# Substitutions in an antibody Fv modelled against a plant bHLH ACT-like domain

The starting design is an antibody Fv that sits across a largely helical face of its target, a rosid bHLH transcription factor protein containing an ACT-like domain. All structures and binding effects described here are computed predictions, not measurements.

Target sequence: MKEEESVGASASCNSSVADVQVKISGSNVIVRVISHKIVGQVSKIITVFERLSFEVLHLNISSMEDTVLYQFVVKIGLECQLSLEELAVGVQQTFCDQKMLTSTG

Starting design: VH: QVQLQESGAELMKPGASVKLSCKTSGYTFTNYNMEWLKQRPGHGLEWVGEIIIVLNVPKYNEKFKGRATFTADTSSNMAYMQLSSLTTEDSAIYYCARDYNGGVPAMDYWGQGTSVTVSS VL: DIVMTQSPSSLSVSAGEKVTLSCKSSQSLLNKYTGNNYLAWYQQKPGQAPKLLIYGASTRYSGVPDRFTGSGSGTDFTLTISSVQAEDLAVYYCQNNSPRLSTFGAGTKLELK

In silico complex, binder last:
């Protein structure tokens, strides 16, 4: 079991926005995210975990000025096929530009 | 100018397999998920499943387990759905739809639909 | 599976009238961590793909007229059209769009007298 091996994965659509670290902790995964404050961002991250059938056990949010630290403890499923790097990519992708609320003509 | 262009109508026999395509343009393909939906007259809309494009992770409605296969080609911005062991109950219009990968999912752009007819 | 029940199945009204469509889910659609409801409303006109009207139970999608209002939380949701226009002739679907599994209601057909 590789509980202390940090993947150090940093796959990013916009790395200037967020820093994501993923570590194994037993049958759980600890996901740390450092970013500037974005309205609704925690909901995006939780939704990705739920799409992957992960269970969010704990969430701690710490903020200082315009910087936010999210720390998730998630229970991953026995059938999870993702590497820690792939999981970090999935979380970082939630910071990519999406324009659902924009009506353009 | 987001567009999802689906492949043309398919006329199939029972037991065959069909592969439907969804060509996307006007947005970054890997930033969104792709949803597949089925609509039969009298039965409304039914979710077939989704693929998380950036991770290449499909998820299927249990009703289609083992028969539906989702794939995507990020070099051509194409999503595909293959449906095997067709029966007449698979006769329907199939849609691809872009899912906003946000805190509250929603399908904001849809393809025009592909008609699949399965008859003996 | 979460069953979505829409009522009525069809409705005939005069232009300018207020219309209220019901959508009920067999389980709560409220996300306990965010307070968001996984509920969307779609409009489908004959021969067309569905179009998004409302997401998160109450947030109007961009470009959707102000006469469309979504409300409700948990298991009971409502779409209200404050003054029906001729172009509102369509079938209206509610959707449970929970990240684990999505299901649709059977739809409400809106007709003008």
């Amino acid at each position: 079991m590789k509980e202390e091996e940090s993947v150090g994965a940093s796959a990013s659509c916009n790395s200037s926005v967020a820093d994501v670290q993923v570590k194994i902790s037993g049958s759980n995964v600890i996901v740390r995210v450092i970013s500037h404050k974005i309205v609704g961002q925690v909901s995006k991250i939780i939704t990705v975990f739920e799409r992957l059938s992960f269970e969010v056990l704990h969430l701690n949010i710490s903020s200082m000025e315009d910087t936010v630290l999210y720390q998730f403890v998630v229970k991953i499923g026995l059938e999870c096929q993702l590497s820690l790097e792939e999981l970090a990519v999935g979380v970082q992708q939630t910071f990519c530009d999406q324009k659902m609320l924009t009506s353009t003509g | 100018q987001v567009q999802l262009q689906e492949s043309g109508a398919e006329l199939m026999k029972p037991g065959a397999s069909v592969k439907l395509s969804c060509k996307t343009s006007g947005y970054t393909f890997t930033n969104y998920n792709m949803e597949w939906l089925k609509q039969r007259p009298g039965h409304g809309l039914e979710w077939v499943g989704e693929i998380i494009i950036v991770l290449n992770v499909p998820k299927y409605n249990e009703k289609f387990k083992g028969r539906a296969t989702f794939t995507a080609d990020t070099s051509s911005n194409m999503a595909y759905m293959q449906l095997s062991s067709l029966t007449t109950e698979d006769s329907a219009i199939y849609y691809c739809a872009r899912d906003y990968n946000g805190g509250v999912p929603a399908m904001d752009y849809w393809g025009q639909g592909t008609s699949v007819t399965v008859s003996s | 599976d979460i069953v979505m029940t829409q009522s009525p199945s069809s409705l005939s009204v005069s232009a300018g009238e207020k219309v209220t469509l019901s959508c009920k889910s067999s389980q709560s659609l409220l996300n306990k961590y965010t307070g968001n409801n996984y509920l969307a409303w779609y409009q489908q006109k004959p021969g067309q793909a569905p179009k998004l009207l409302i997401y998160g139970a109450s947030t109007r999608y961009s470009g959707v007229p102000d006469r469309f209002t979504g409300s409700g939380s948990g298991t009971d949701f409502t779409l209200t059209i404050s003054s029906v226009q001729a172009e509102d002739l369509a079938v209206y679907y509610c959707q449970n769009n929970s990240p684990r599994l999505s299901t649709f209601g059977a739809g409400t057909k809106l007709e003008l007298k």

Heavy- and light-chain residues carry the prefixes H: and L:, and target residues have no prefix. Numbering is sequential along each chain and follows no antibody scheme.

In the starting model, H:E35, H:E50 and H:D99 form salt bridges with R51, while L:N31 and L:Y38 hydrogen-bond to its neighbour E50. CDR-H2 lays H:I52 and H:L55 against L52, CDR-H3 places H:P105 over T47 and R51, and L:Y33 of CDR-L1 reaches I46 and the strand residue V56. Each round is compared with the baseline, the best design up to that point.

## Round 1: L:N31Q

L:N31Q, in CDR-L1, is expected to enhance affinity. Glutamine preserves the hydrogen bond to E50 and also packs against I46, suggesting that its extra methylene lets it serve both polar and nonpolar neighbours on the helix. L:Y38 and L:R100 gain packing against E50, while L:Y55 leaves L101. The substitution enters the baseline.

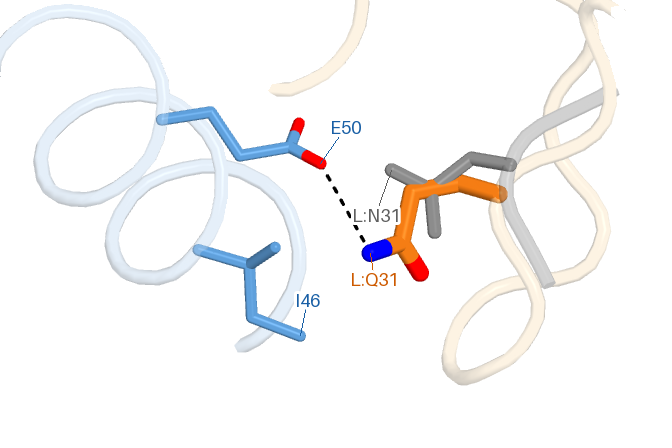
L:N31Q beside I46 and E50, with the old side chain in gray, the new one in orange and target residues in blue. These views use one predicted model apiece and draw its polar contacts as dashes; the text goes by what most predictions agree on, which may be fewer bonds.

## Round 2: H:N31H + H:V54N + H:G102Y + H:G103A

This combination is strongly disfavored by the calculation. In CDR-H3, H:Y102 packs against K44, V48, Q93 and T94, but the backbone hydrogen bonds from the glycines to T47 disappear. In CDR-H1, H:H31 loses the asparagine's bonds to Q93, D97 and Q98, although H:N54 of CDR-H2 gains one to Q93. The added packing may not repay the disturbed backbone contacts, but no single cause is isolated. The baseline stands.

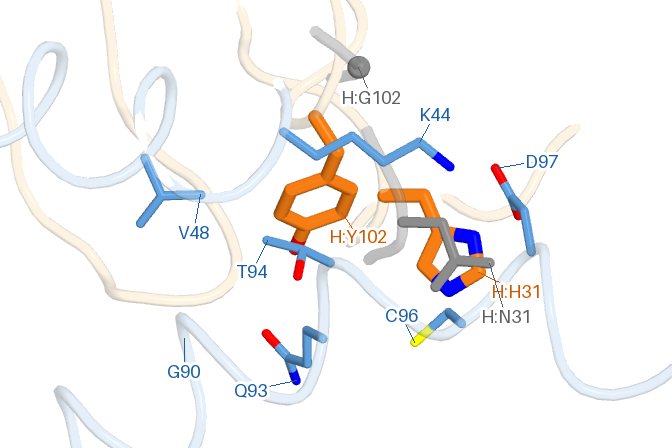
H:G102Y and H:N31H with K44, V48, Q93, T94, C96 and D97.

## Round 3: H:P105Y

H:P105Y is expected to hurt. The CDR-H3 proline rests on T47 and R51, whereas tyrosine lies against K44. H:Y100 and L:Q31 pick up contacts, but CDR-H1 loses hydrogen bonds to D97, Q98 and K99. A compact ring that constrains the loop probably suits this site better than a long aromatic side chain, and proline is retained.

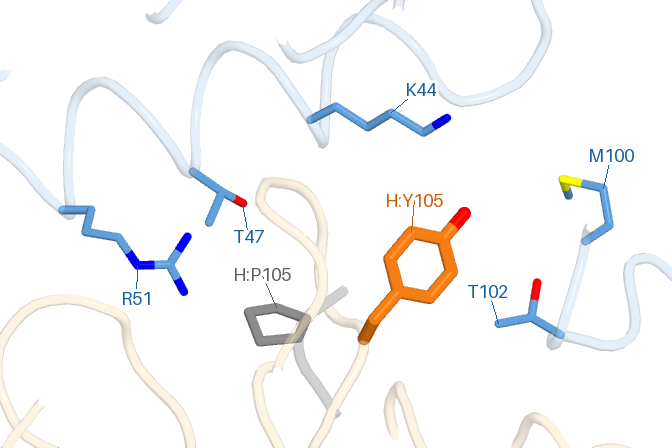
H:P105Y with K44, T47, R51, M100 and T102.

## Round 4: H:Y27L

The calculation is essentially indifferent to H:Y27L. Neither side chain at this CDR-H1 position makes a persistent target contact, which may explain the tolerance. Packing of H:Y100 on Q98 and of L:Y38 on E50 is lost at no apparent cost. The substitution is not kept.

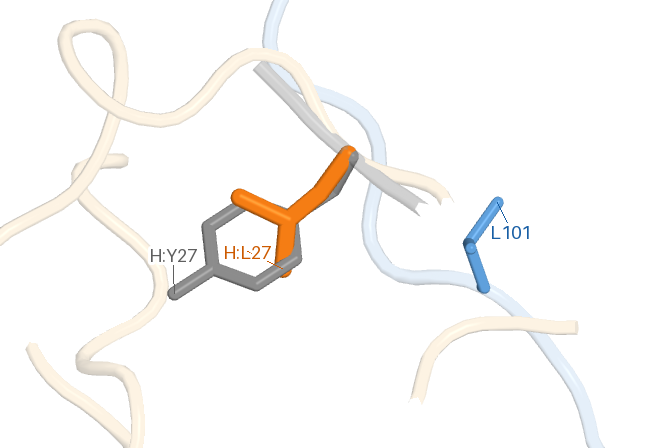
H:Y27L shown with target residue L101.

## Round 5: H:N33T

The calculation favors H:N33T. Asparagine at this CDR-H1 position only grazes R51, while threonine both hydrogen-bonds to it and packs against it. A hydroxyl beside a methyl group plausibly complements arginine, which has a polar head and an aliphatic stem. H:V57 also reaches L82, although H:N31 loses its bond to the D97 backbone and H:K59 its packing on R51. This design becomes the baseline.

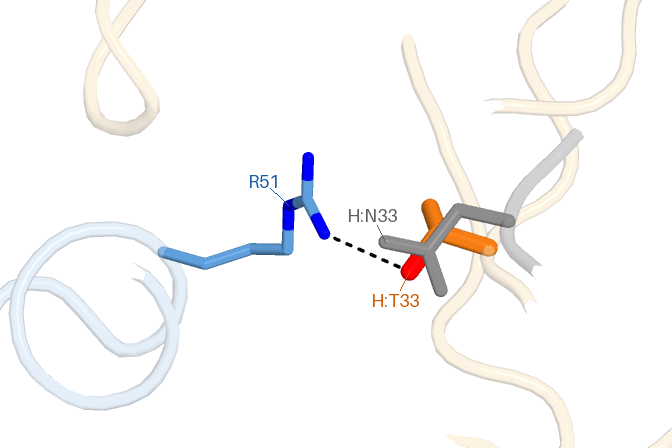
H:N33T beside target residue R51.

## Round 6: H:N31M + H:G102W + L:Q31R + L:Y55W

Together these substitutions are expected to reduce affinity sharply. H:W102 spreads over T47, V48, R51, Q93 and T94, where glycine had only brushed K44. H:M31 exchanges a backbone bond to Q93 for packing on S12 and Q93. L:R31 forms a salt bridge with E50 but gives up I46, and the framework residue L:W55 reaches L101 and T102.

The pose shifts, however, separating H:I52 from L52 and H:L55 from G90 and breaking the bond between H:G103 and T47. As in round 2, bulk in place of H:G102 may displace established contacts, though neither round tests it alone. The baseline is unchanged.

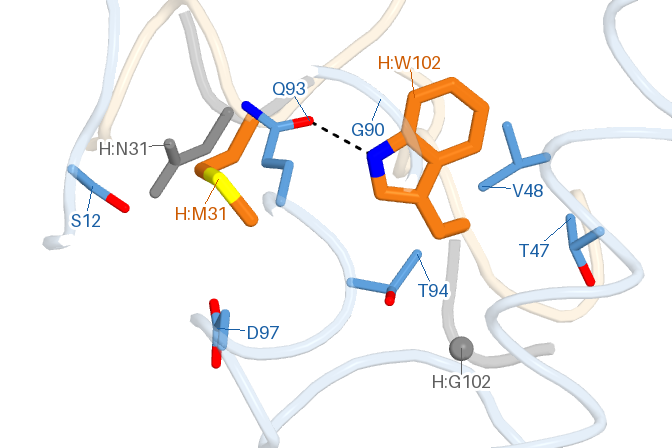
H:G102W and H:N31M with S12, T47, V48, Q93 and T94, the old binder superimposed on the new pose.

## Round 7: H:I52L

H:I52L is expected to leave affinity about the same. Moving the branch point of this CDR-H2 side chain preserves packing on L52 but removes it from R51. Meanwhile H:N31 gains a hydrogen bond to Q93, and H:K59 one to the E50 backbone. Either aliphatic residue appears able to cover the target leucine, and the baseline stays as it is.

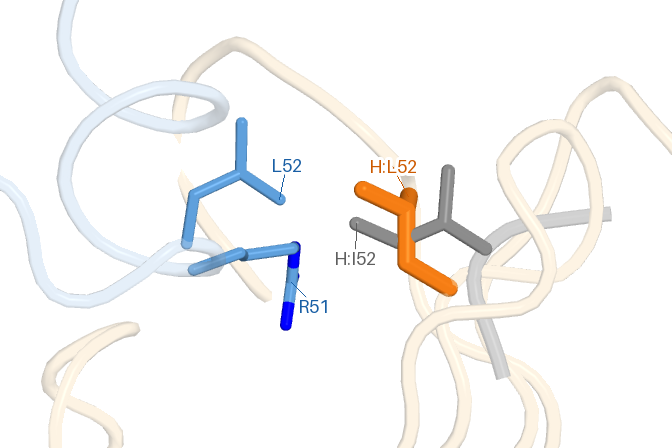
H:I52L with target residues R51 and L52.

## Round 8: H:Y109F

H:Y109F is neither favored nor disfavored by the calculation. Tyrosine at the end of CDR-H3 has only marginal contact with S103, and phenylalanine packs against L101. The hydroxyl seems dispensable, and the new contact near the target's C-terminus seems to add little. Tyrosine stays.

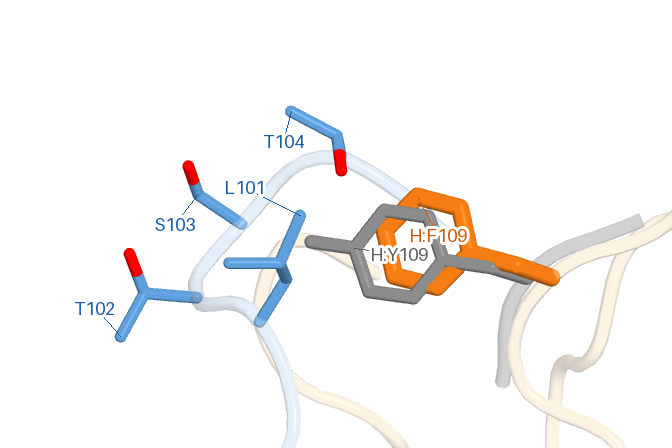
H:Y109F with L101, T102, S103 and T104.

## Round 9: H:N31D + L:Q31S + L:T34Y + L:Y61A

This set is expected to hurt considerably. L:S31 holds neither I46 nor E50, and nearby L:Y38 loses its bond to E50 and L:Y33 its packing on L59. H:D31 lacks the backbone bond to Q93. L:Y34 rests on S43 as threonine did, and L:Y61A, in CDR-L2, has no stable contact before or after. Serine may be too short to support CDR-L1 against the helix, but the other substitutions could contribute. None is carried forward.

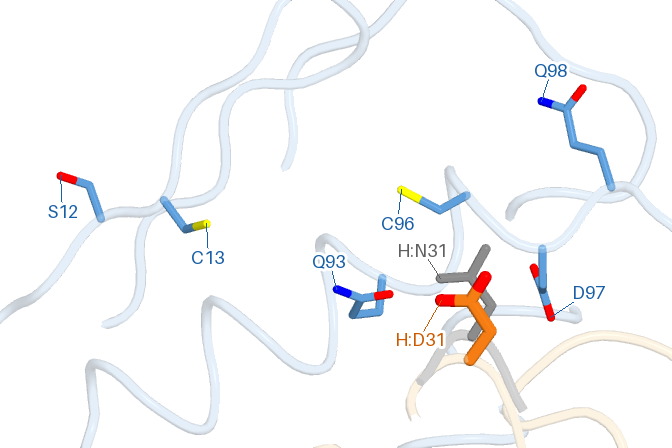
H:N31D with S12, C13, Q93, C96, D97 and Q98.

## Round 10: H:E50Y + H:Y109K + L:Y61K + L:P99A

No appreciable change in affinity is expected from this combination. H:Y50, in CDR-H2, replaces a salt bridge to R51 with packing and a bond to its backbone. L:A99, in CDR-L3, keeps E50 and R51 but loses T47. L:K61 reaches M100, and H:K109 still only skims S103. Elsewhere, H:K59 switches its hydrogen bond from R51 to S53, and H:K65 loses a salt bridge with E79. Gains and losses may cancel, so the individual substitutions need not be neutral. The baseline is retained.

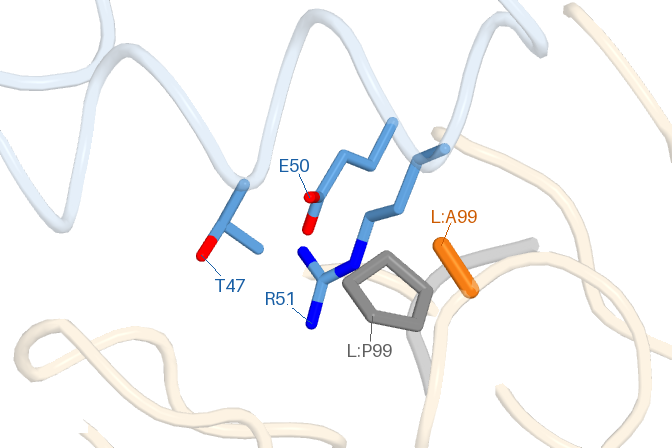
L:P99A with T47, E50 and R51.

## Round 11: H:G103P

H:G103P is expected neither to help nor to hurt. The backbone hydrogen bond to T47 gives way to proline packing on G40 and K44, while H:N101 gains a bond to R51 and H:D108 meets M100. The T47 bond therefore appears replaceable when other contacts compensate. Glycine remains.

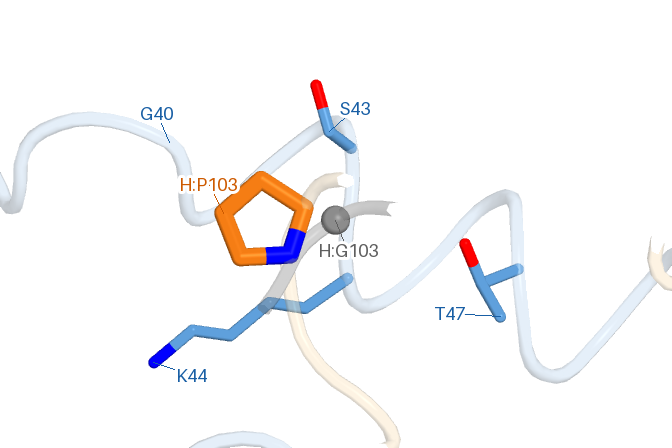
H:G103P with G40, S43, K44 and T47.

## Round 12: L:R100Y

L:R100Y is disfavored by the calculation. Tyrosine at this CDR-L3 position keeps the packing on E50 and the bond to the F54 backbone, and adds packing on S53, so the contacts do not explain the result. Removing a positive charge near the acidic E50 is one possible cause. Arginine is kept.

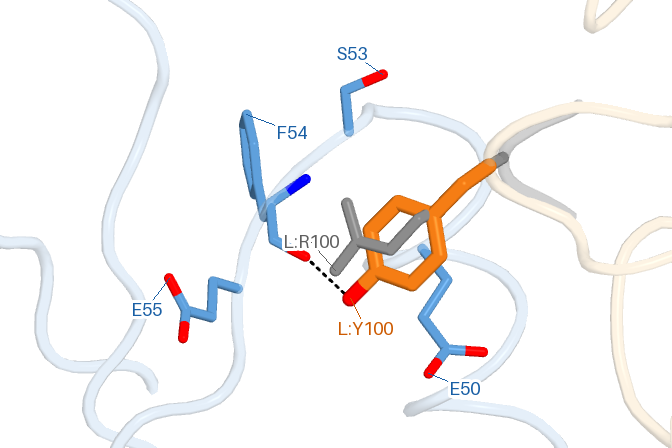
L:R100Y with E50, S53, F54 and E55.

## Round 13: H:N101S

With H:N101S, predicted affinity is essentially unchanged. The CDR-H3 asparagine bonds to the K44 backbone and packs against K44 and T47, whereas serine bonds to Q98 through its own backbone. This exchange suggests that the asparagine's contacts are not essential. Serine is not adopted.

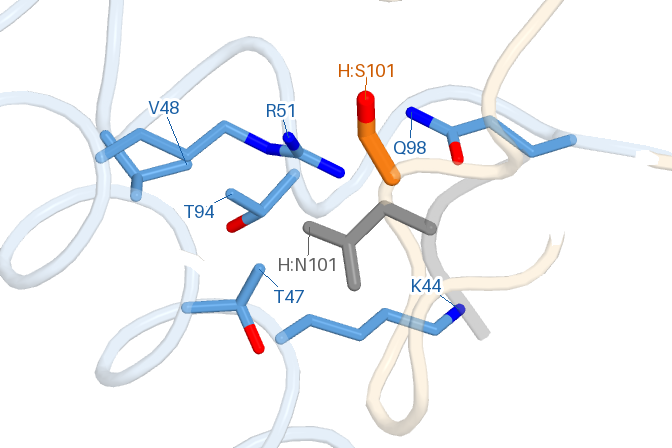
H:N101S with K44, T47, V48, R51, T94 and Q98.

## Round 14: H:Y32F + H:I52L + H:N101G + L:N97S

These substitutions are jointly expected to help. Their own contacts do not show why: H:F32 loses the tyrosine's bond to the K99 backbone, H:G101 only brushes K44 and D97, and H:L52 keeps L52 but releases R51. L:N97S, in CDR-L3, has no lasting contact in either form.

The gains lie elsewhere in CDR-H2, where H:L55 reaches L82 and H:K59 packs against R51 and bonds to the E50 backbone. The loops may settle better as a group. H:I52L was neutral alone and the others are not tested singly, so no one substitution can be credited. The whole set enters the baseline.

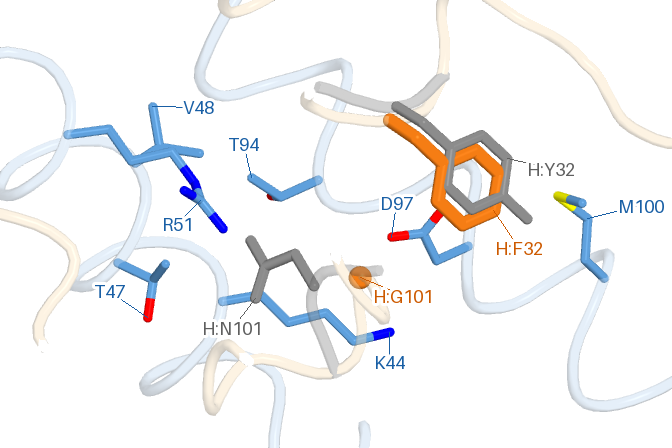
H:N101G and H:Y32F with K44, T47, R51, D97 and M100.

## Round 15: H:G102S

The calculation shows no real preference between H:G102S and the baseline. Glycine grazes K44, serine makes similarly faint contact with G40, K44 and L101, and H:L55 loses L82. A small side chain appears to fit here without adding anything, and glycine is retained.

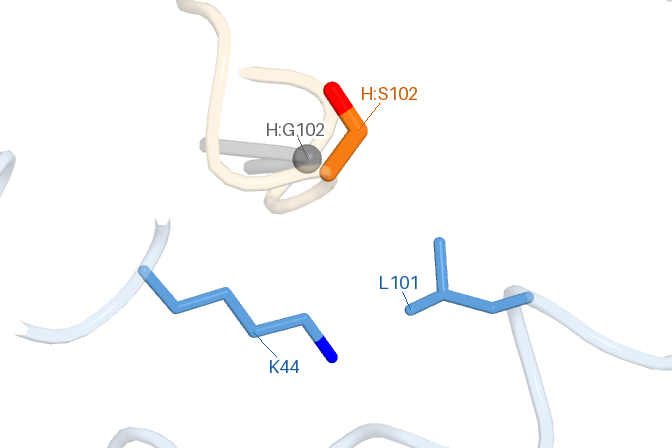
H:G102S with K44 and L101.

## The resulting design

The best design comes from round 14 and carries H:Y32F + H:N33T + H:I52L + H:N101G + L:N31Q + L:N97S. The calculation strongly favors it over the starting Fv, and its interface is predicted with confidence.

Final design: VH: QVQLQESGAELMKPGASVKLSCKTSGYTFTNFTMEWLKQRPGHGLEWVGEILIVLNVPKYNEKFKGRATFTADTSSNMAYMQLSSLTTEDSAIYYCARDYGGGVPAMDYWGQGTSVTVSS VL: DIVMTQSPSSLSVSAGEKVTLSCKSSQSLLQKYTGNNYLAWYQQKPGQAPKLLIYGASTRYSGVPDRFTGSGSGTDFTLTISSVQAEDLAVYYCQNSSPRLSTFGAGTKLELK

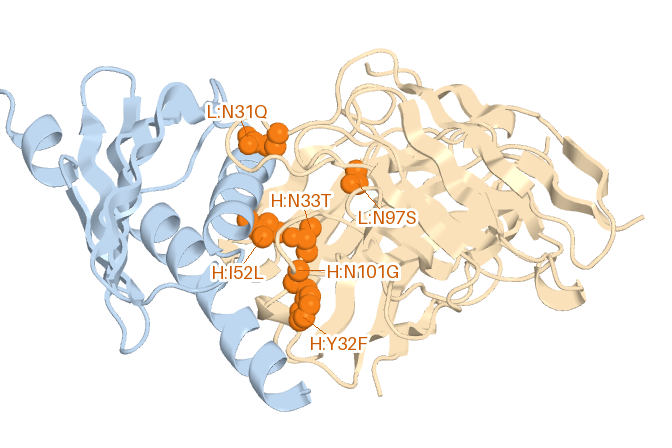
The final complex, with the target in pale blue, the binder in pale orange and side chains that differ from the start as orange spheres.

## What this target wants from a binder

The predictions favor an interface centred on E50 and R51. Carboxylates at H:E35, H:E50 and H:D99 surround R51, with a compact threonine, H:T33, against it, although tyrosine can replace H:E50 in one combination. E50 takes hydrogen bonds from L:Y38 and from L:Q31, an amide long enough to cover I46 as well, and L:R100 is preferred to tyrosine beside it.

Around this centre, the favored design places aliphatic H:L52, H:L55 and H:V57 on the patch formed by L52 and L82, and H:P105 on T47. The aromatic L:Y33 packs against I46, V56 and L59 and hydrogen-bonds to the strand backbone.

The predictions argue against tyrosine in place of H:P105. Less certainly, because the evidence comes from combinations, they also discourage large aromatics at H:G102 and replacement of H:N31 or L:Q31. Overall they favor modest substitutions that improve the fit around E50 and R51 over bulky ones that gain new contacts at the expense of existing ones.